# Shaping a minibinder for a PKD domain-containing protein

A loop tyrosine, with its broad ring and hydrogen-bonding hydroxyl, marks this site on a PKD domain-containing protein from Intrasporangiaceae. The binder is a 74-residue miniprotein. All structures and binding effects here are computed rather than measured.

Target: MNVGSTCLPQMVPGAAPMPTVEMIVEAFHRTAWAKASISTQPKGNTTLVGLKTFYAAQWAGKGFEPGEIDSIDPATMFGFNVEIRPRLESFIYRFGDGSSFGPRTSTGGVYPDGDVVHAYARPGRYDTYVDVTFGAQFRINGGAWVDIPDKVTVRQPSTTVTVREAKGVLVNH

Starting binder: MELIEVIIKRFKNKKDLEELLNEVLKGRTIKKVEYEEDEDGSVLKVYFTNGEEVFINLMPIDEDTIKVIIFIWK

Modelled complex:
Amino acid sequence: MNVGSTCLPQMVPGAAPMPTVEMIVEAFHRTAWAKASISTQPKGNTTLVGLKTFYAAQWAGKGFEPGEIDSIDPATMFGFNVEIRPRLESFIYRFGDGSSFGPRTSTGGVYPDGDVVHAYARPGRYDTYVDVTFGAQFRINGGAWVDIPDKVTVRQPSTTVTVREAKGVLVNH
Amino acid sequence: MELIEVIIKRFKNKKDLEELLNEVLKGRTIKKVEYEEDEDGSVLKVYFTNGEEVFINLMPIDEDTIKVIIFIWK
């Protein structure tokens, strides 16, 4: 079923206009979403073939993080106070070699307990990033939160990881 | 530039760590140093005038133990 054109909360002939679900979905798409950046361990964007590399994602920059409330100008909503609250649906970590981890809500971690871990099979330079899927909820005039029947997936800024081969290299433990 | 050595060790004795750091850094002239850190650890990147580089990752594990990963490049 499409995002409906059903007015909320009432459908009464001759009543004043109400925000529609379609208007709210459109506002959700215009929300200025926070960006998530990746960090790695070992640090310095350098690792080895076969070495477990730990990934973490952190919210950075401007925009609405999951749970932050965006209040929509009432003039665009027939005078109603519409609030939109982004929700994290998932991350997919893309390691740049065709592999991925997710969908998950984990922000990753570090040695030894981090859950987002990858070891590269080949030397090279890999653009790594997360794809974030956002949902959202809305409410009108401080009422109950209602799920918005739409989601958006946004590719986040990449980090280049340089992977070197250890073949013929002395490894001291 | 070619990776020639990797050292991956845990240290409980700070003097032993100092000996290792001195050994991997001695005998060359430093061109520049770069430093990066976050909540979970740090990397010190040392660039020498002869084109060699030593990257030192310091990863505290607990109050007595630090894990160290050193990449040595020529």

Each step modifies the working design, the best one so far.

## Step 1: Glu2Ile + Val6Leu + Met59Ser

Binder Glu2 has no steady contact, Val6 meets target Leu48 and bonds backbone to backbone with Leu170, and Met59 lies against target Gln41 and Tyr111. Do these substitutions make a better or worse binder?

Prediction: A better one, and it becomes the working design.

Ile2 grazes target Lys167, Leu6 brushes Leu48 and residues 169–171, and Ser59 hydrogen-bonds to Gln41. Binder Ile61 also settles against Tyr111. The new polar pairing may help, but no substitution is isolated.

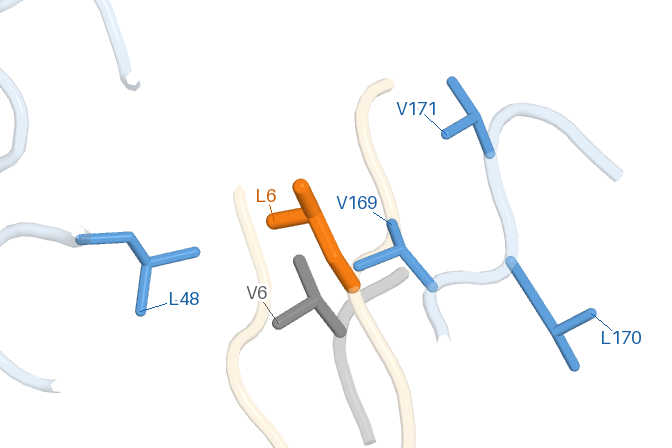
Val6Leu beside target Leu48, Val169, Leu170 and Val171, with the old side chain gray, the new one orange and target residues blue. Each close-up shows one of several predicted models, with close polar atoms joined by dashes; a bond that most other predictions lack is treated as absent in the text.

## Step 2: Lys67Phe

Binder Lys67 rests on target Tyr111. Does the variant bind more tightly or more loosely?

Prediction: More tightly, so Phe67 stays.

Phe67 contacts both Tyr111 and Gln41. A flat ring probably covers this patch better than a flexible, charged chain.

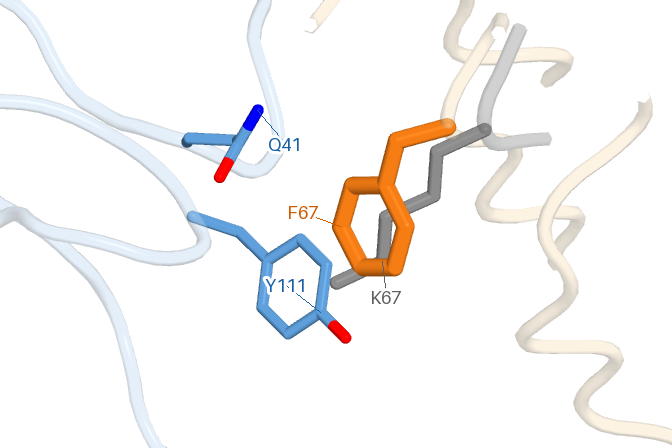
Lys67Phe with target Gln41 and Tyr111.

## Step 3: Glu5Leu + Glu53Leu + Ser59Pro

Binder Glu5 and Ser59 hydrogen-bond to target Asn172 and Gln41 respectively, while Glu53 forms a salt bridge with Arg164. How is recognition affected?

Prediction: It suffers badly, and the variant is dropped.

No reliable binding arrangement emerges. None of the new side chains can make those polar bonds, and proline may also distort its strand.

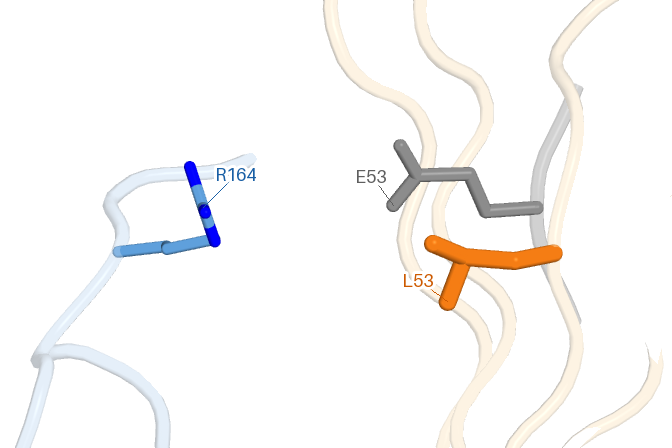
Glu53Leu with target Arg164.

## Step 4: Arg10Glu + Asp40Tyr

Binder Arg10 packs and hydrogen-bonds with target Tyr111. Asp40, in a binder loop, pairs with target Lys43 and touches Val110. Gain, loss or no real change in binding?

Prediction: Gain, and both substitutions carry forward.

Glu10 keeps both Tyr111 interactions. Tyr40 gives up the salt bridge but spreads across target Ala56, Gln58, Gly109 and Val110, while binder Asp38 adds a hydrogen bond to target Ser39. Broader packing plausibly helps, though the charge reversal may contribute.

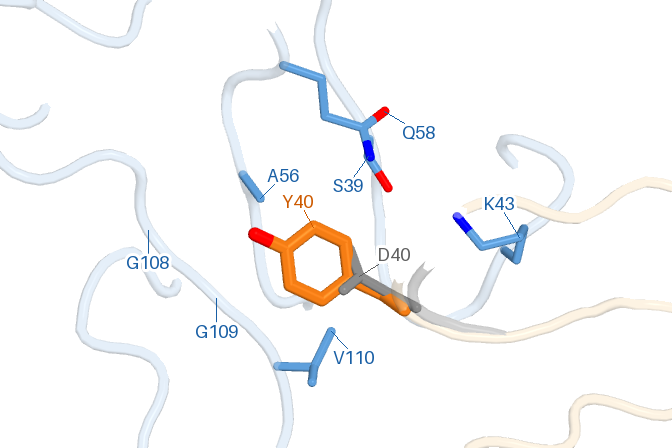
Asp40Tyr among target Ser39, Lys43, Ala56, Gln58, Gly109 and Val110.

## Step 5: Glu36His

Binder Glu36 only skims target Lys43 and Gly44. Which binds more tightly, the variant or the working design?

Prediction: The working design, so Glu36 remains.

His36 still grazes Lys43, and binder Phe55 gains contact with target Arg164. These contacts do not explain the decline, but removing negative charge near the lysine might.

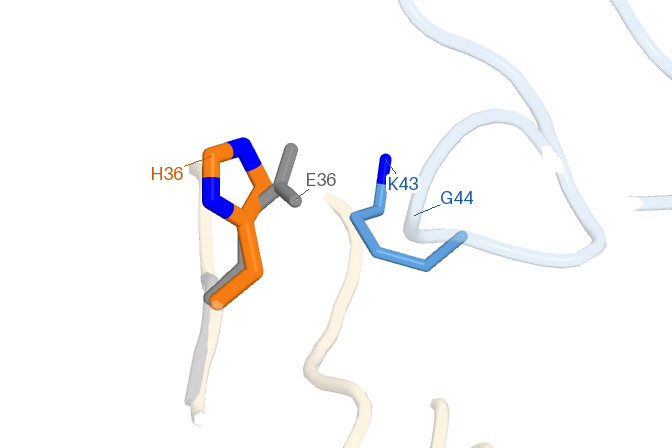
Glu36His near target Lys43 and Gly44.

## Step 6: Ser42Thr + Phe55Arg + Ile69Val

Binder Ser42 brushes target Lys43, Phe55 lies on Thr46, and Ile69 meets Pro42. Is the result a better or worse binder?

Prediction: A far worse one, which is set aside.

The model cannot place it confidently. Arg55 could repel target Arg164, and the shorter Val69 could loosen packing on Pro42, but their effects cannot be separated.

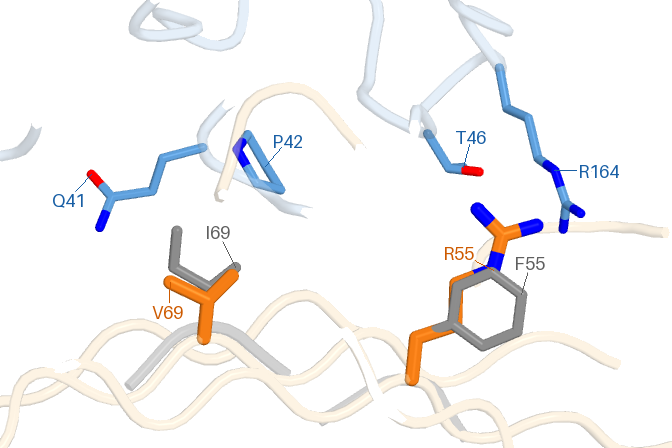
Ile69Val and Phe55Arg, overlaid on the earlier pose, with target Gln41, Pro42, Thr46 and Arg164.

## Step 7: Ile7Thr + Glu53Arg + Phe55His + Phe71Leu

Binder Ile7 grazes target Asn172, Glu53 pairs with Arg164, Phe55 contacts Thr46, and Phe71 covers Pro42, Leu48 and Leu51. Is binding tighter or looser?

Prediction: Much looser, so none is kept.

The binding arrangement is uncertain. Arg53 would put like charges where a salt bridge stands, a plausible cause, although the other three substitutions also give up nonpolar surface.

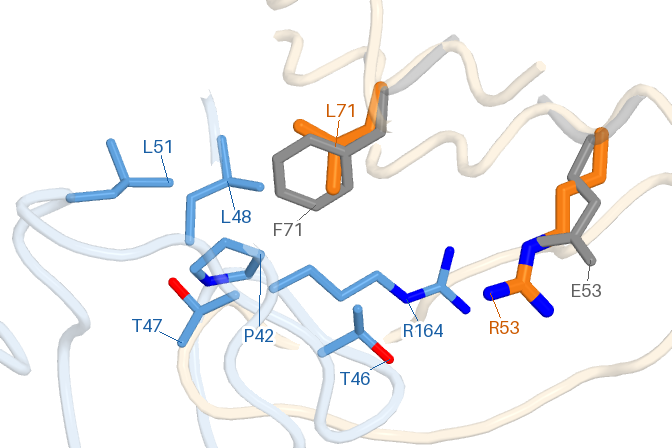
Phe71Leu and Glu53Arg, overlaid on the earlier pose, with target Pro42, Thr46, Leu48, Leu51 and Arg164.

## Step 8: Glu10Val + Ser42Asn + Asn57Ala + Ile69Leu

Binder Glu10 hydrogen-bonds to target Tyr111, and Ser42 skims Lys43. Binder Asn57 bonds to the Lys43 backbone and, like Ile69, presses on target Pro42. What happens to recognition?

Prediction: It deteriorates sharply, and the working design stands.

No dependable complex is found. Valine and alanine cannot supply the two side-chain hydrogen bonds, which may account for some of the loss.

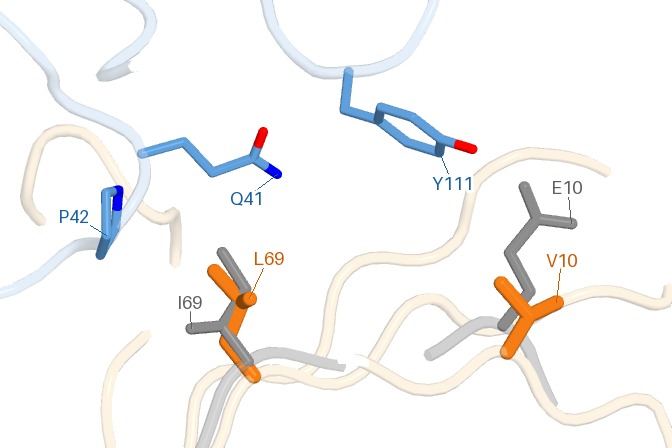
Glu10Val and Ile69Leu, overlaid on the earlier pose, with target Gln41, Pro42 and Tyr111.

## Step 9: Glu39Lys + Tyr40Phe + Lys45Met + Phe71Met

Binder Glu39 brushes target Gln58, and Tyr40 covers the patch from Ala56 to Val110. Binder Lys45 touches target Gly44 and bonds to its backbone, while Phe71 meets Pro42, Leu48 and Leu51. Does binding gain, lose or hold steady?

Prediction: It gains, and all four join the working design.

Lys39 still grazes Gln58, and Phe40 trades target Gly109 for Ser39. Met45 stays on Gly44 without the hydrogen bond, and Met71 keeps Pro42 and Leu48. The contacts offer no clear explanation, though burying fewer polar groups could help.

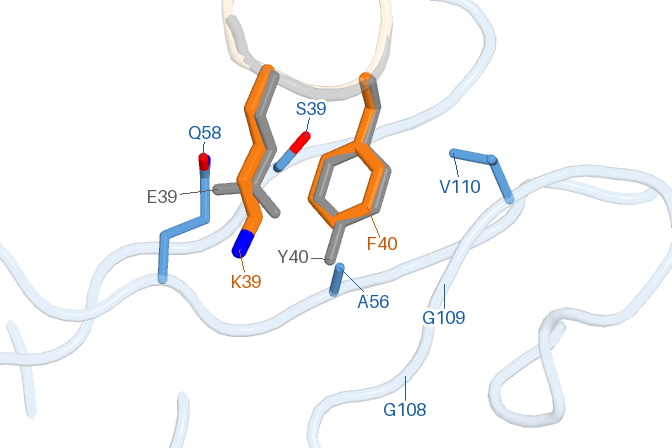
Tyr40Phe and Glu39Lys with target Ser39, Ala56, Gln58 and Val110.

## Step 10: Ile4Thr

Binder Ile4 makes glancing contact with target Val169. Which version binds more tightly?

Prediction: Neither; they look equivalent, and Ile4 stays.

Thr4 touches Val169 just as lightly, suggesting that this side chain contributes little.

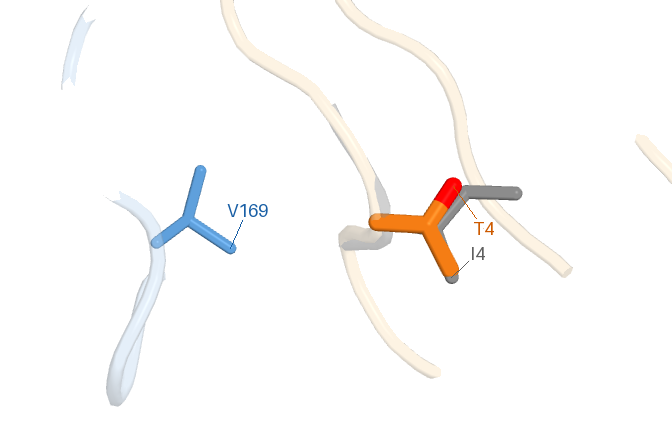
Ile4Thr near target Val169.

## Step 11: Ser59Pro

Ser59, in the binder's fourth strand, hydrogen-bonds to target Gln41. Does proline alone make a better or worse binder?

Prediction: A much worse one, so serine is retained.

Pro59 has no steady contact. Binder Glu10 loses Tyr111 and Asp38 stops packing on Lys43, although binder Leu6 and Ile69 gain contacts. Lacking both a hydroxyl and a backbone NH, proline probably disturbs the strand as well as the bond. It could also explain step 3.

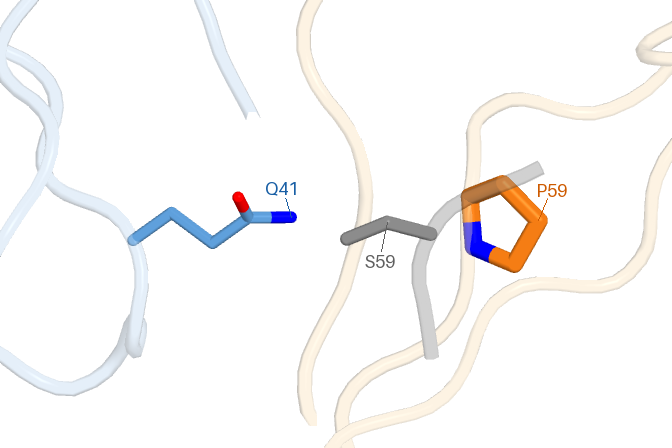
Ser59Pro with target Gln41.

## Step 12: Ile4Lys

Binder Ile4 sits lightly against target Val169. Does lysine tighten or loosen binding?

Prediction: Neither; binding is comparable, and the working design is unchanged.

Lys4 also just brushes Val169. Tolerance of both threonine and lysine suggests a peripheral position.

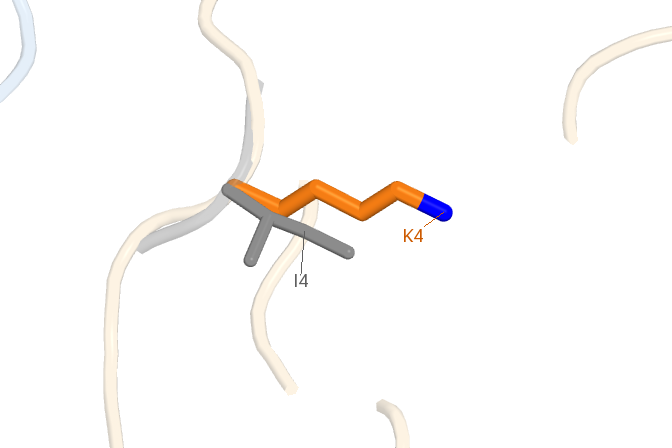
Ile4Lys, with no target residue near enough to draw.

## Step 13: Glu36Asp

Binder Glu36 now grazes only target Gly44. What does shortening it do to recognition?

Prediction: Recognition looks essentially the same, and Glu36 is kept.

Asp36 has no steady contact. Since aspartate is tolerated and histidine is disfavored, charge may matter more here than touch.

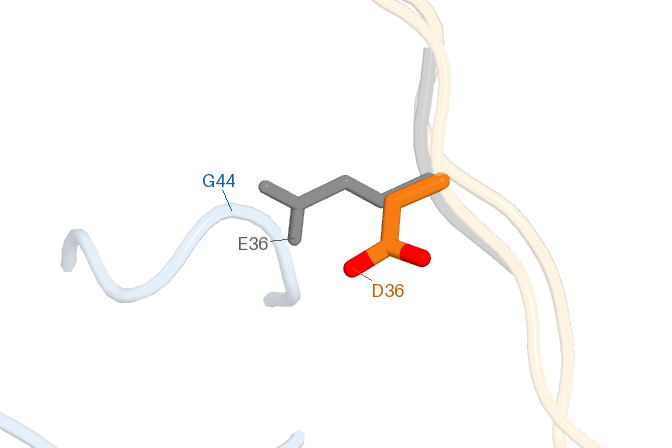
Glu36Asp near target Gly44.

## Step 14: Lys39Glu + Phe55Asp + Phe67Tyr

Binder Lys39 skims target Gln58, Phe55 rests on Thr46, and Phe67 lies against Gln41 and Tyr111. Is there a gain, a loss or little change?

Prediction: A loss, and the variant is discarded.

Glu39 and Tyr67 preserve their predecessors' contacts, but Asp55 has none that persist. The binder's Met45 contact with Gly44 and Glu53 salt bridge with Arg164 also disappear. Losing the Phe55 ring is a likely cause, though it is never tested alone.

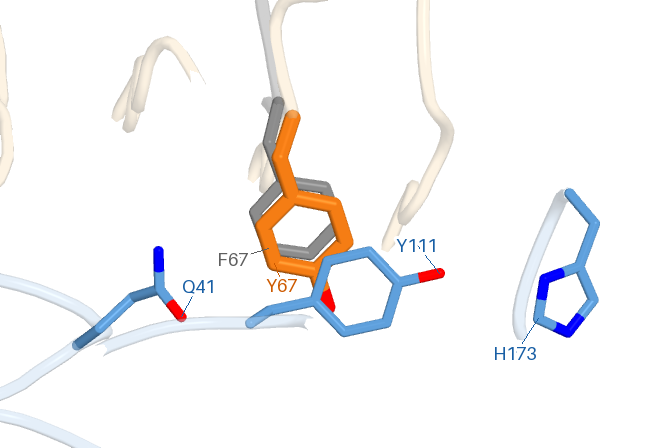
Phe67Tyr with target Gln41, Tyr111 and His173.

## Step 15: Leu3Ala + Leu6Ala

Binder Leu3 packs against target Leu48, Ala166 and Val169, and Leu6 against Leu48 and Val171. Which binds more tightly, the variant or the working design?

Prediction: The working design, which keeps both leucines.

Ala3 loses steady contact. Ala6 touches target Val169 and forms backbone hydrogen bonds with Gly168 and Leu170, while binder Ile4 forms one with Lys167. Binder Asp38 and Phe40 also lose interactions with Gln58. The added backbone pairing apparently cannot make up for these losses and the missing leucine packing.

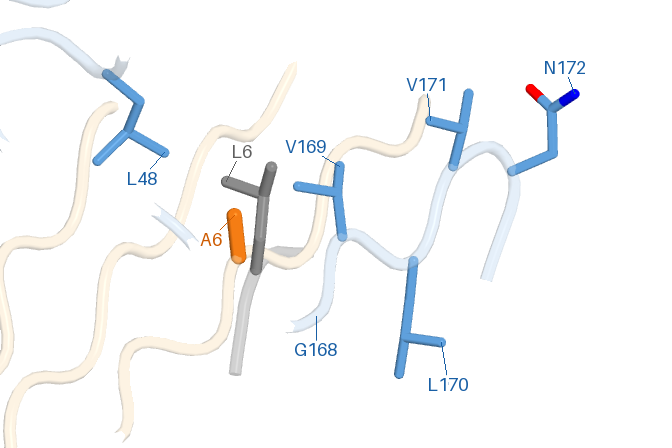
Leu6Ala with target Leu48 and residues Gly168 through Asn172.

## What the target wants

The best design comes from step 9 and combines the substitutions of steps 1, 2, 4 and 9. Its modelled interface is confident, and it is predicted to bind far better than the start.

Final binder: MILIELIIKEFKNKKDLEELLNEVLKGRTIKKVEYEEDKFGSVLMVYFTNGEEVFINLSPIDEDTIFVIIMIWK

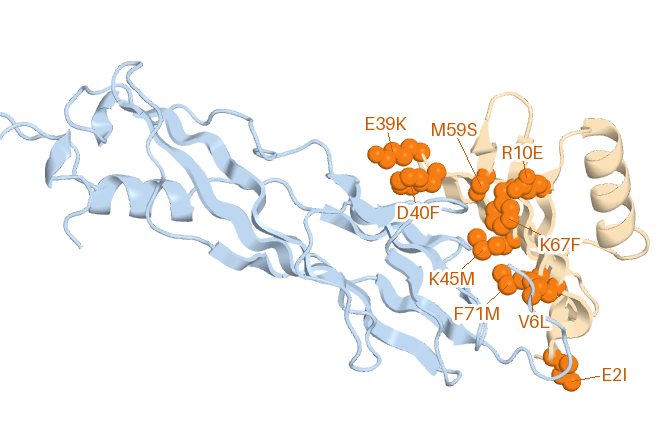
The final complex, with the target pale blue, the binder pale orange and side chains that differ from the start as orange spheres.

The predictions favor an aromatic ring at binder position 67 against target Gln41 and Tyr111, the only improvement isolated by a single substitution. Beside it, Ser59 hydrogen-bonds to Gln41 and Glu10 to Tyr111.

On evidence from combined substitutions, they also favor a ring at binder position 40 over target Ala56 and Val110, and another at 55 against Thr46. Nonpolar side chains at binder positions 3, 6, 69 and 71 cover target Leu48 and Pro42. The favored design pairs its Asp38 and Glu53 with target Lys43 and Arg164, and bonds its Asn57 to the Lys43 backbone.

Binder position 4 appears permissive, while 36 seems to prefer an acid. The predictions argue against proline at 59, histidine at 36 and trimming both first-strand leucines, and less directly against replacing Glu53, Phe55 or Asn57.